# Mutating a minibinder against an acyl-CoA thioesterase

A tyrosine sits midway along a strand on the surface of this acyl-CoA thioesterase from the Terrabacteria group, with a glutamate and an arginine two places to either side. That strand, with nearby helices and loops, is the site for a 67-residue minibinder. Every structure and outcome here is computed, and none is measured.

The target sequence: MGATRRTGNPSARRPRAVTETVTRFRVRYAETDAMGIVHHSEYAVWFEAGRSDFFRAAGLAYAECEARGVFLPVTELYVRFSHPAFYDEEVAICTRLAELRSRGLTFRYEVRNAADLLLATGHTRHICVNKNRDVQTIPIWLRQILTGGASVL

The starting binder: MPKRRWAGVLEVHIKLDPNGNKVTVTATNAKILKVEQDKNEITVTLRPKGSPDKDDEDTVRLPKKKQ

Binder strand 1 pairs backbone to backbone with the target strand from T75 to F81, which carries that tyrosine, Y78. Binder strand 5 lies against target H40, S41, L77 and F81, and the binder's tail reaches target R51 and Y62.

Each step mutates the template, meaning the best design so far, and is judged against it. Mutations are always in the binder, and they carry forward only when the variant becomes the template.

## Step 1: E11F/K65D

With E11F/K65D in place, predicted binding is weaker than for the template. On strand 1, E11 hydrogen-bonds to target Y78 and forms a salt bridge with R80. Phenylalanine lies against both but can make neither bond. In the tail, D65 gains a salt bridge to target R133, which apparently does not make up the loss.

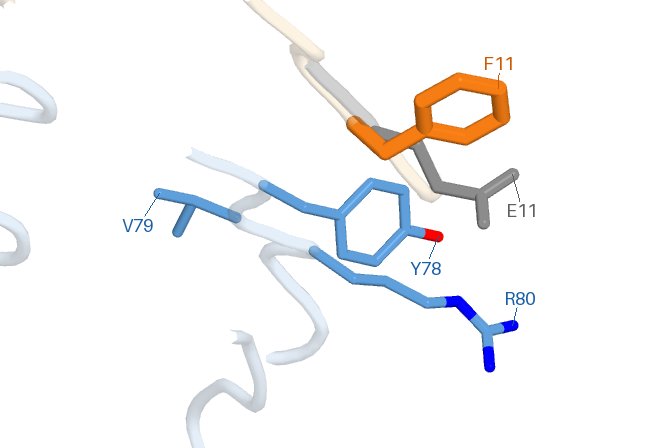
E11F beside target Y78 and R80, with the old side chain gray, the new one orange and target residues blue. Dashes in these pictures mark polar contacts in a single prediction; the discussion ignores those that don't recur across predictions.

## Step 2: K15P/V60Y/R61L

After K15P/V60Y/R61L, predicted affinity is far lower, and the binder has no reliable placement. In the template, K15 rests on target E76, V60 meets F81, and R61 hydrogen-bonds to S41. Proline could distort strand 1, tyrosine could crowd F81, and leucine's side chain cannot hydrogen-bond. Any of these might be responsible.

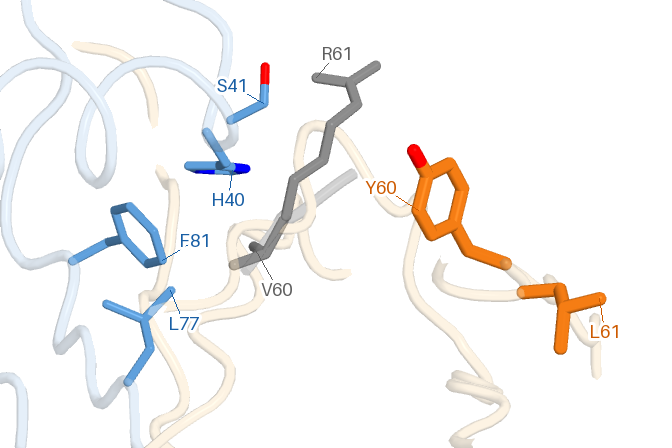
V60Y and R61L laid onto the template's pose, near target H40, S41, L77 and F81.

## Step 3: K3R/K66S

The K3R/K66S variant, modelled with the target, seems about as good a binder as the template. Position 3, in the N-terminal loop, loses its contact with target M35. In the tail, S66 hydrogen-bonds to target E66 and touches F71, while binder Q67 gives up a hydrogen bond to target R51 and meets E48. These exchanges may cancel.

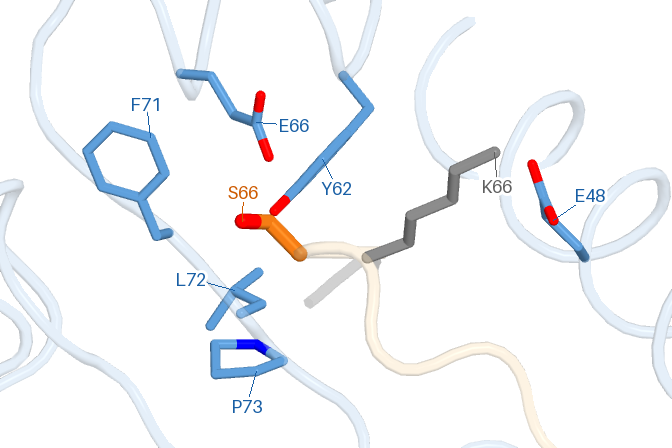
K66S with target Y62, E66, F71 and P73.

## Step 4: K3P/K66A

For K3P/K66A, predicted affinity stays about level. Neither new residue keeps a steady hold on the target, and binder Q67 loses its hydrogen bond to target S52. Both lysines therefore look dispensable.

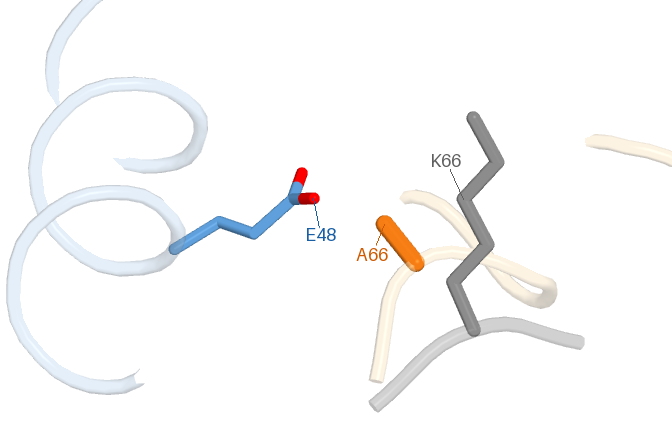
K66A with target E48.

## Step 5: V9L/I14R

The computed verdict on V9L/I14R is a severely impaired binder, with no dependable pose. V9, just before strand 1, lies against target R80, and I14 pairs with the backbone of L77. Leucine may fit poorly, or arginine may unsettle the pairing by replacing a greasy, strand-favoring residue with a charge.

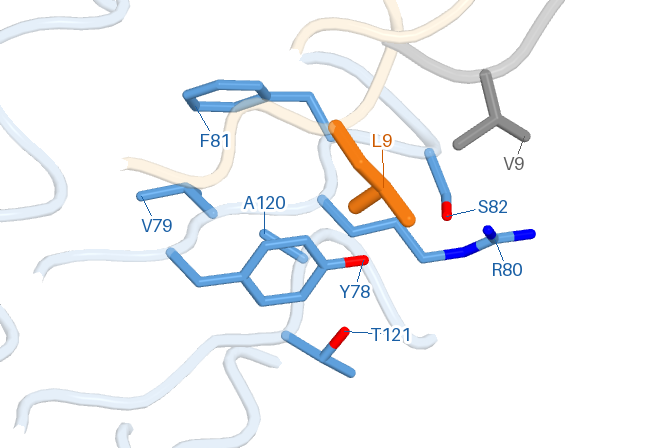
V9L laid onto the template's pose, near target R80, F81 and S82.

## Step 6: V12T/L62E

With V12T/L62E in place, predicted binding is much weaker, and the complex is unresolved. V12 pairs with the backbone of target V79, while L62 on strand 5 covers V74 and L77. Burying a carboxylate against those hydrophobic residues is a plausible cost, though the added hydroxyl at position 12 may also matter.

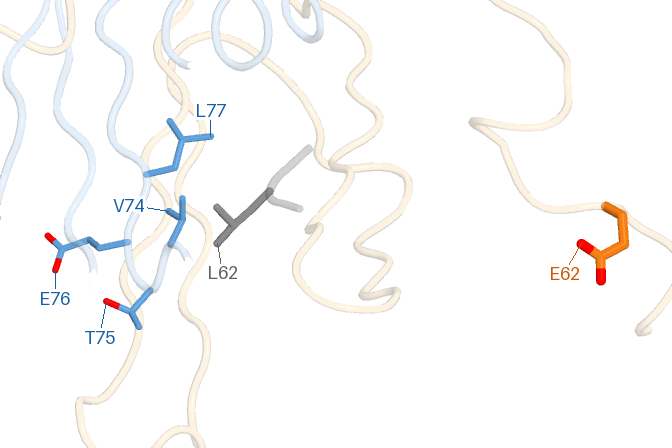
L62E laid onto the template's pose, beside target V74 through L77.

## Step 7: L16M/K64E

After L16M/K64E, computed affinity drops sharply, leaving no trustworthy pose. L16 pairs with the backbone of target T75, as methionine also could, and K64 in the tail only grazes P73. These contacts do not explain so large a loss.

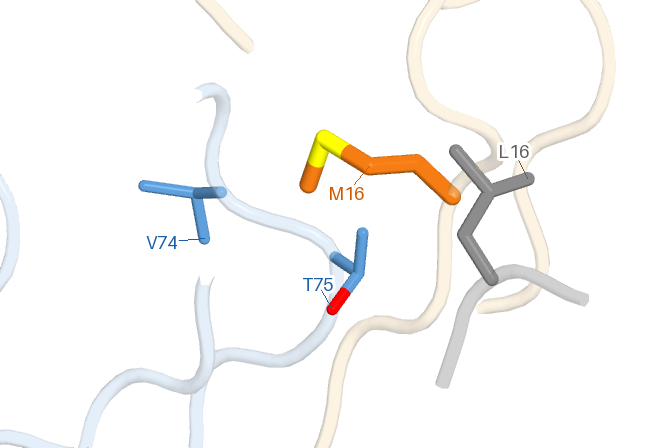
L16M near target V74 and T75.

## Step 8: R5I/R61Y

Modelled with the target, R5I/R61Y appears to be a far weaker binder and finds no settled position. R5 only brushes target P84, whereas R61 hydrogen-bonds to S41. Both replacements of R61 have now fared badly, but always alongside other mutations, so its role remains uncertain.

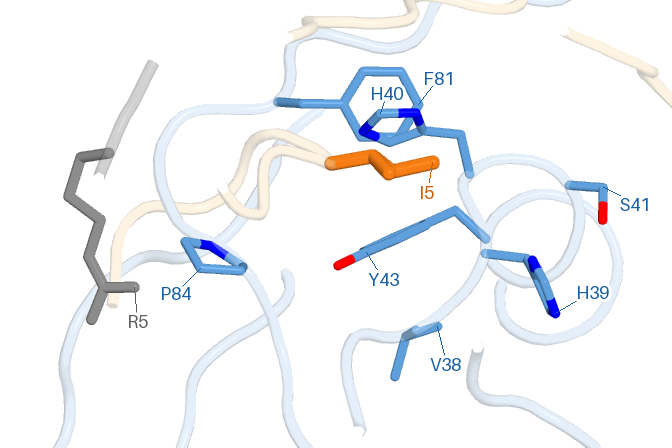
R5I laid onto the template's pose, near target H39, H40 and P84.

## Step 9: D58N/Q67R

For D58N/Q67R, predicted affinity falls. On strand 5, N58 still touches target H40 but lacks the aspartate's hydrogen bonds to it. At the C-terminus, R67 abandons the glutamine's contacts with target R51, S52 and Y62, and moves to F71 and R133. Lost hydrogen bonds and repulsion between the two arginines could both contribute.

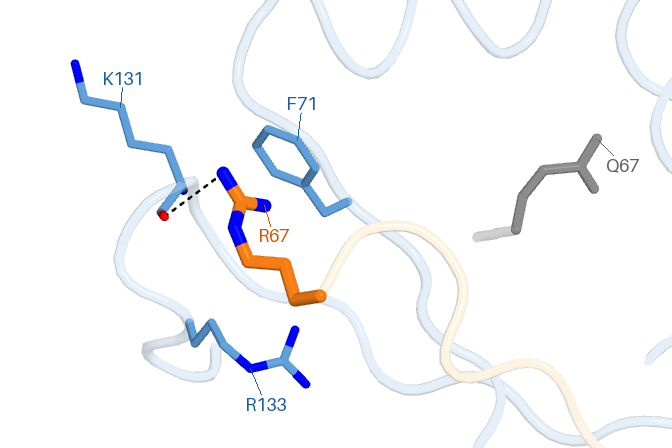
Q67R near target F71 and R133, with the old binder laid onto the new pose.

## Step 10: K3M/L46Y

The prediction for K3M/L46Y is a greatly improved binder, which becomes the template. On strand 4, L46 has no steady target contact, but tyrosine reaches target H40, lying against it and hydrogen-bonding to it. Binder D58 gives up one of its bonds to H40, while binder V60 and L62 gain contact with target L77 and E76, respectively. M3 leaves target M35 and only skims P84, so Y46 is the likelier contributor, although it is not tested alone.

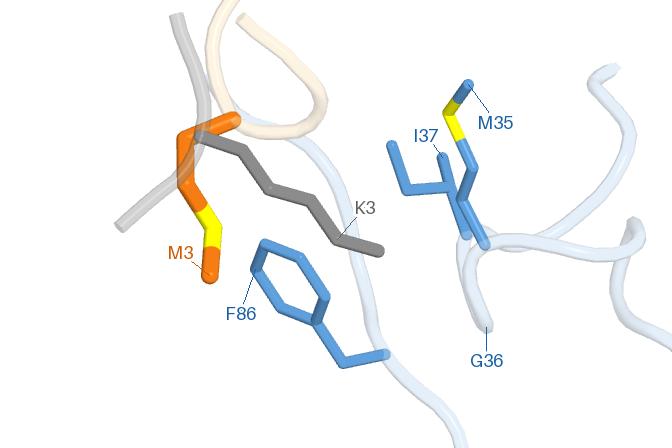
K3M near target M35, I37 and F86.

## Step 11: E11Y/K15E/Y46I

With E11Y/K15E/Y46I in place, predicted binding is far weaker than for the new template, and no pose is convincing. Position 11 loses its carboxylate beside target Y78 and R80, E15 brings a like charge toward E76, and isoleucine cannot reproduce the tyrosine's hydrogen bond to H40. Their effects cannot be separated.

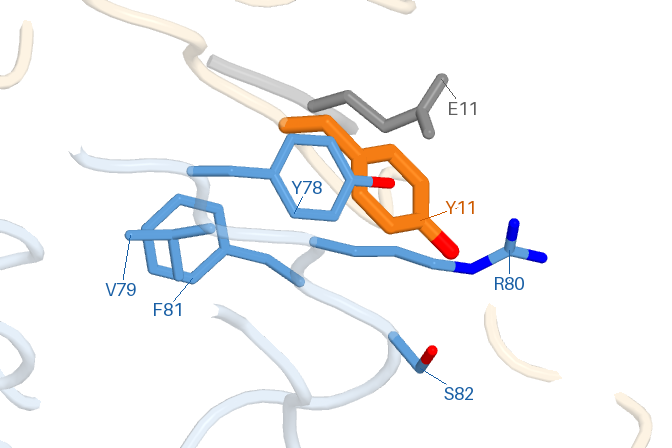
E11Y laid onto the template's pose, beside target Y78 and R80.

## Step 12: R5W/L16V/D58L

After R5W/L16V/D58L, expected affinity is much lower, and the binder's position is uncertain. In this template R5 forms a salt bridge with target D33, L16 leans on T75, and D58 hydrogen-bonds to the backbone of H40. The mutations remove the groups behind both polar interactions and shorten the side chain at T75, all plausible costs.

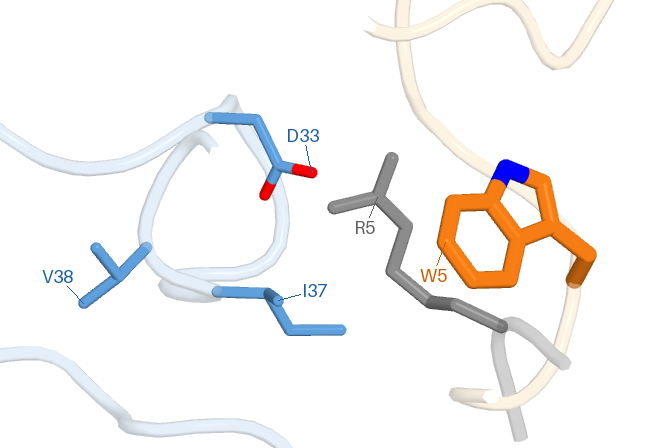
R5W laid onto the template's pose, near target D33, I37 and V38.

## Step 13: V9P/L10I

The modelled V9P/L10I variant seems a stronger binder and becomes the template. The contacts do not show why: position 9 still lies against target R80, and position 10 still touches F81 and pairs with its backbone. Proline may stiffen the entry to strand 1, and β-branched isoleucine may favor its extended shape.

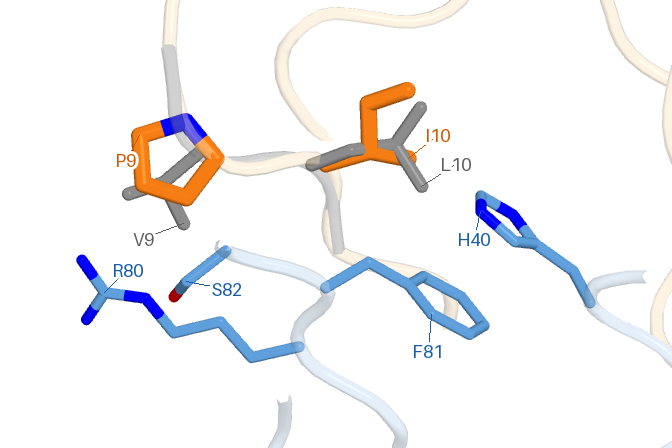
V9P and L10I with target H40, R80, F81 and S82.

## Step 14: P9V/Y46L

For P9V/Y46L, predicted affinity falls steeply, with no credible pose. These reversions remove the proline beside target R80 and the tyrosine at H40. M3 and I10 remain, which suggests that they cannot sustain the earlier gains by themselves.

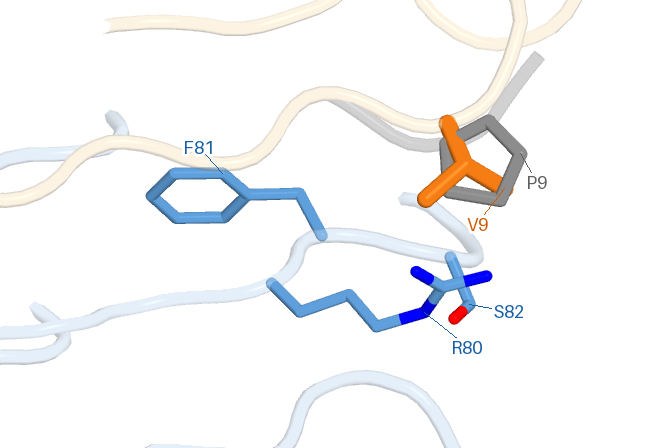
P9V near target R80, F81 and S82.

## Step 15: P9S/I14F

The computed verdict on P9S/I14F is a badly impaired binder that cannot be placed with confidence. Serine loosens the backbone beside target R80, and phenylalanine adds bulk where strand 1 pairs with L77. As in step 5, positions 9 and 14 change together, so either could be the sensitive one.

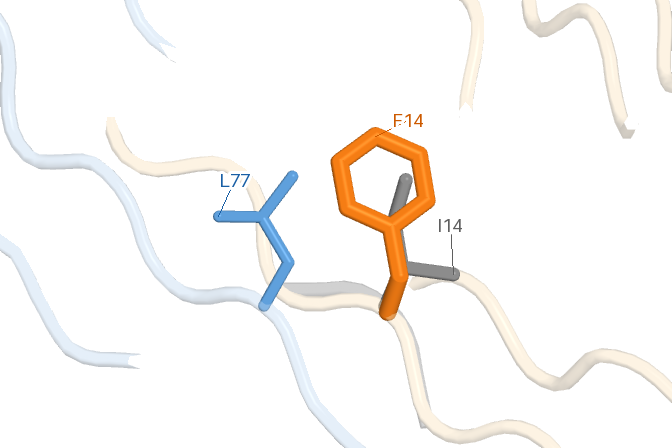
I14F laid beside target L77.

## Step 16: M1Q/H13V

With M1Q/H13V in place, predicted binding is about the same as for the template. Q1 retains only a faint contact with target M35, and binder W6 loses touch with target P84. On strand 1, V13 gives up the histidine's hydrogen bond to target E76 but rests against E76 and Y78, so that bond appears replaceable.

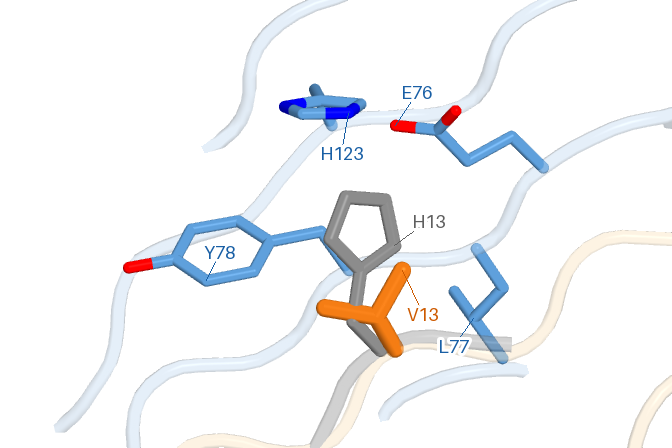
H13V with target E76, Y78 and H123.

## Step 17: R4P/K31E/K66S

After R4P/K31E/K66S, predicted affinity is essentially unchanged. P4 loses the arginine's salt bridge to target D33 and its contact with I37, and binder W6 again leaves target P84. S66 gains a hydrogen bond to target E66, which may compensate. Position 31, on strand 3, has no steady target contact before or after.

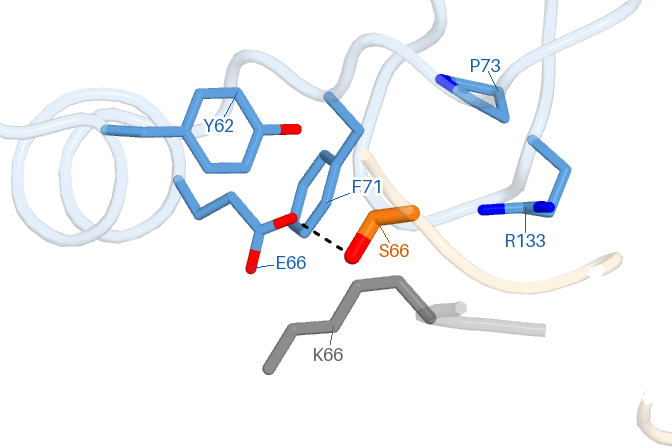
K66S with target Y62, E66, F71 and R133.

## Step 18: M3N/E41D/D56Y

Modelled in the complex, M3N/E41D/D56Y looks like a stronger binder and becomes the template. Positions 3 and 41, the latter on strand 4, make no steady target contact with either residue. Y56, in the loop before strand 5, only grazes target H40. The contacts leave this gain unexplained.

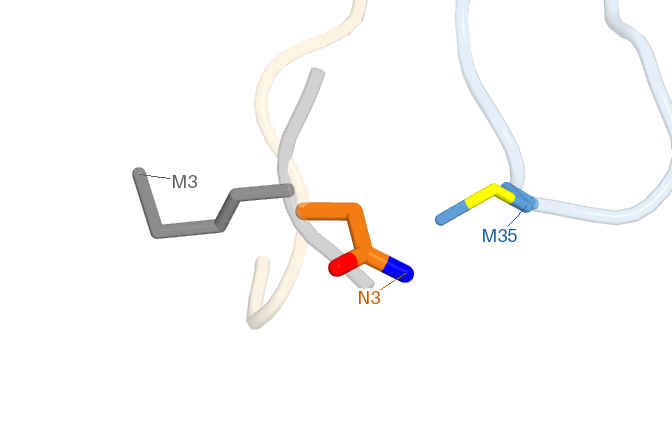
M3N near target M35.

## Step 19: E11D/N19K

For E11D/N19K, predicted affinity holds roughly level. The shorter D11 keeps the hydrogen bond to target Y78 and the contact with R80, suggesting that either acid serves. Loop position 19 has no steady target contact either way, and binder I10 loses its packing against target F81.

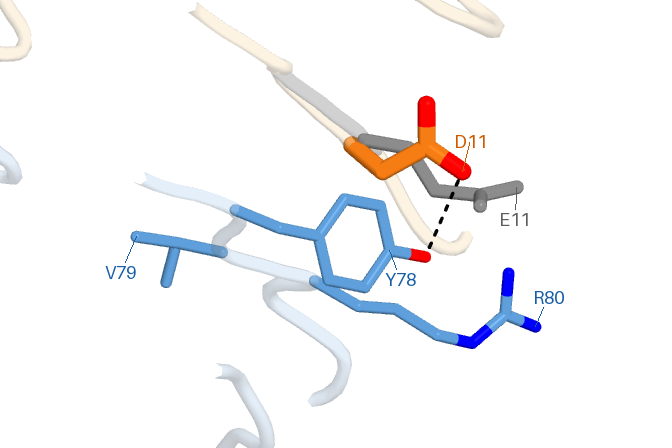
E11D with target Y78, V79 and R80.

## The resulting design

The best design comes from step 18 and carries K3N/V9P/L10I/E41D/L46Y/D56Y. It is predicted to bind far better than the starting binder, with a confidently modelled interface.

Its sequence: MPNRRWAGPIEVHIKLDPNGNKVTVTATNAKILKVEQDKNDITVTYRPKGSPDKDYEDTVRLPKKKQ

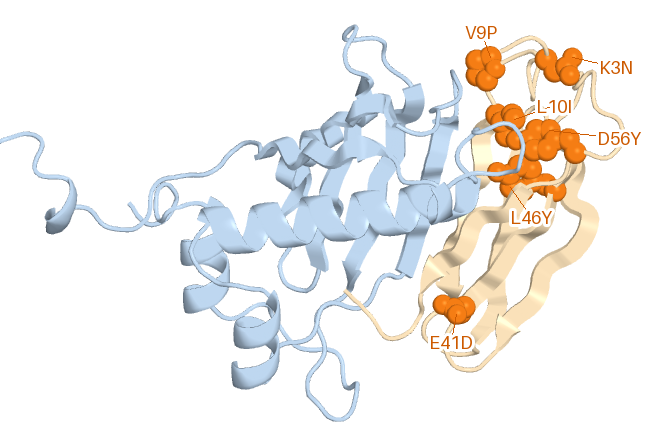
The final complex, with the target pale blue, the binder pale orange and side chains that differ from the start as orange spheres.

## What this target wants

The predictions favor a binder strand, positions 10 to 16, paired with the target backbone from T75 to F81. They favor proline and isoleucine at 9 and 10, an acid at 11 facing target Y78 and R80, and hydrophobic residues kept at 12, 14 and 16. At target H40, they favor tyrosine at binder position 46 and aspartate at 58, both able to hydrogen-bond. Binder V60 and L62 supply aliphatic cover for target V74, L77 and F81, binder R5 pairs with target D33, and binder Q67 rests at target R51 and Y62. Binder positions 3, 4, 13 and 66 appear tolerant.

The predictions disfavor aromatics at 11, charge at 14 or 62, proline at 15, bulky rings at 14 or 60, replacing R61, and an arginine at 67 that approaches target R133. Every step changes several residues, so each of these preferences is an inference from combined mutations.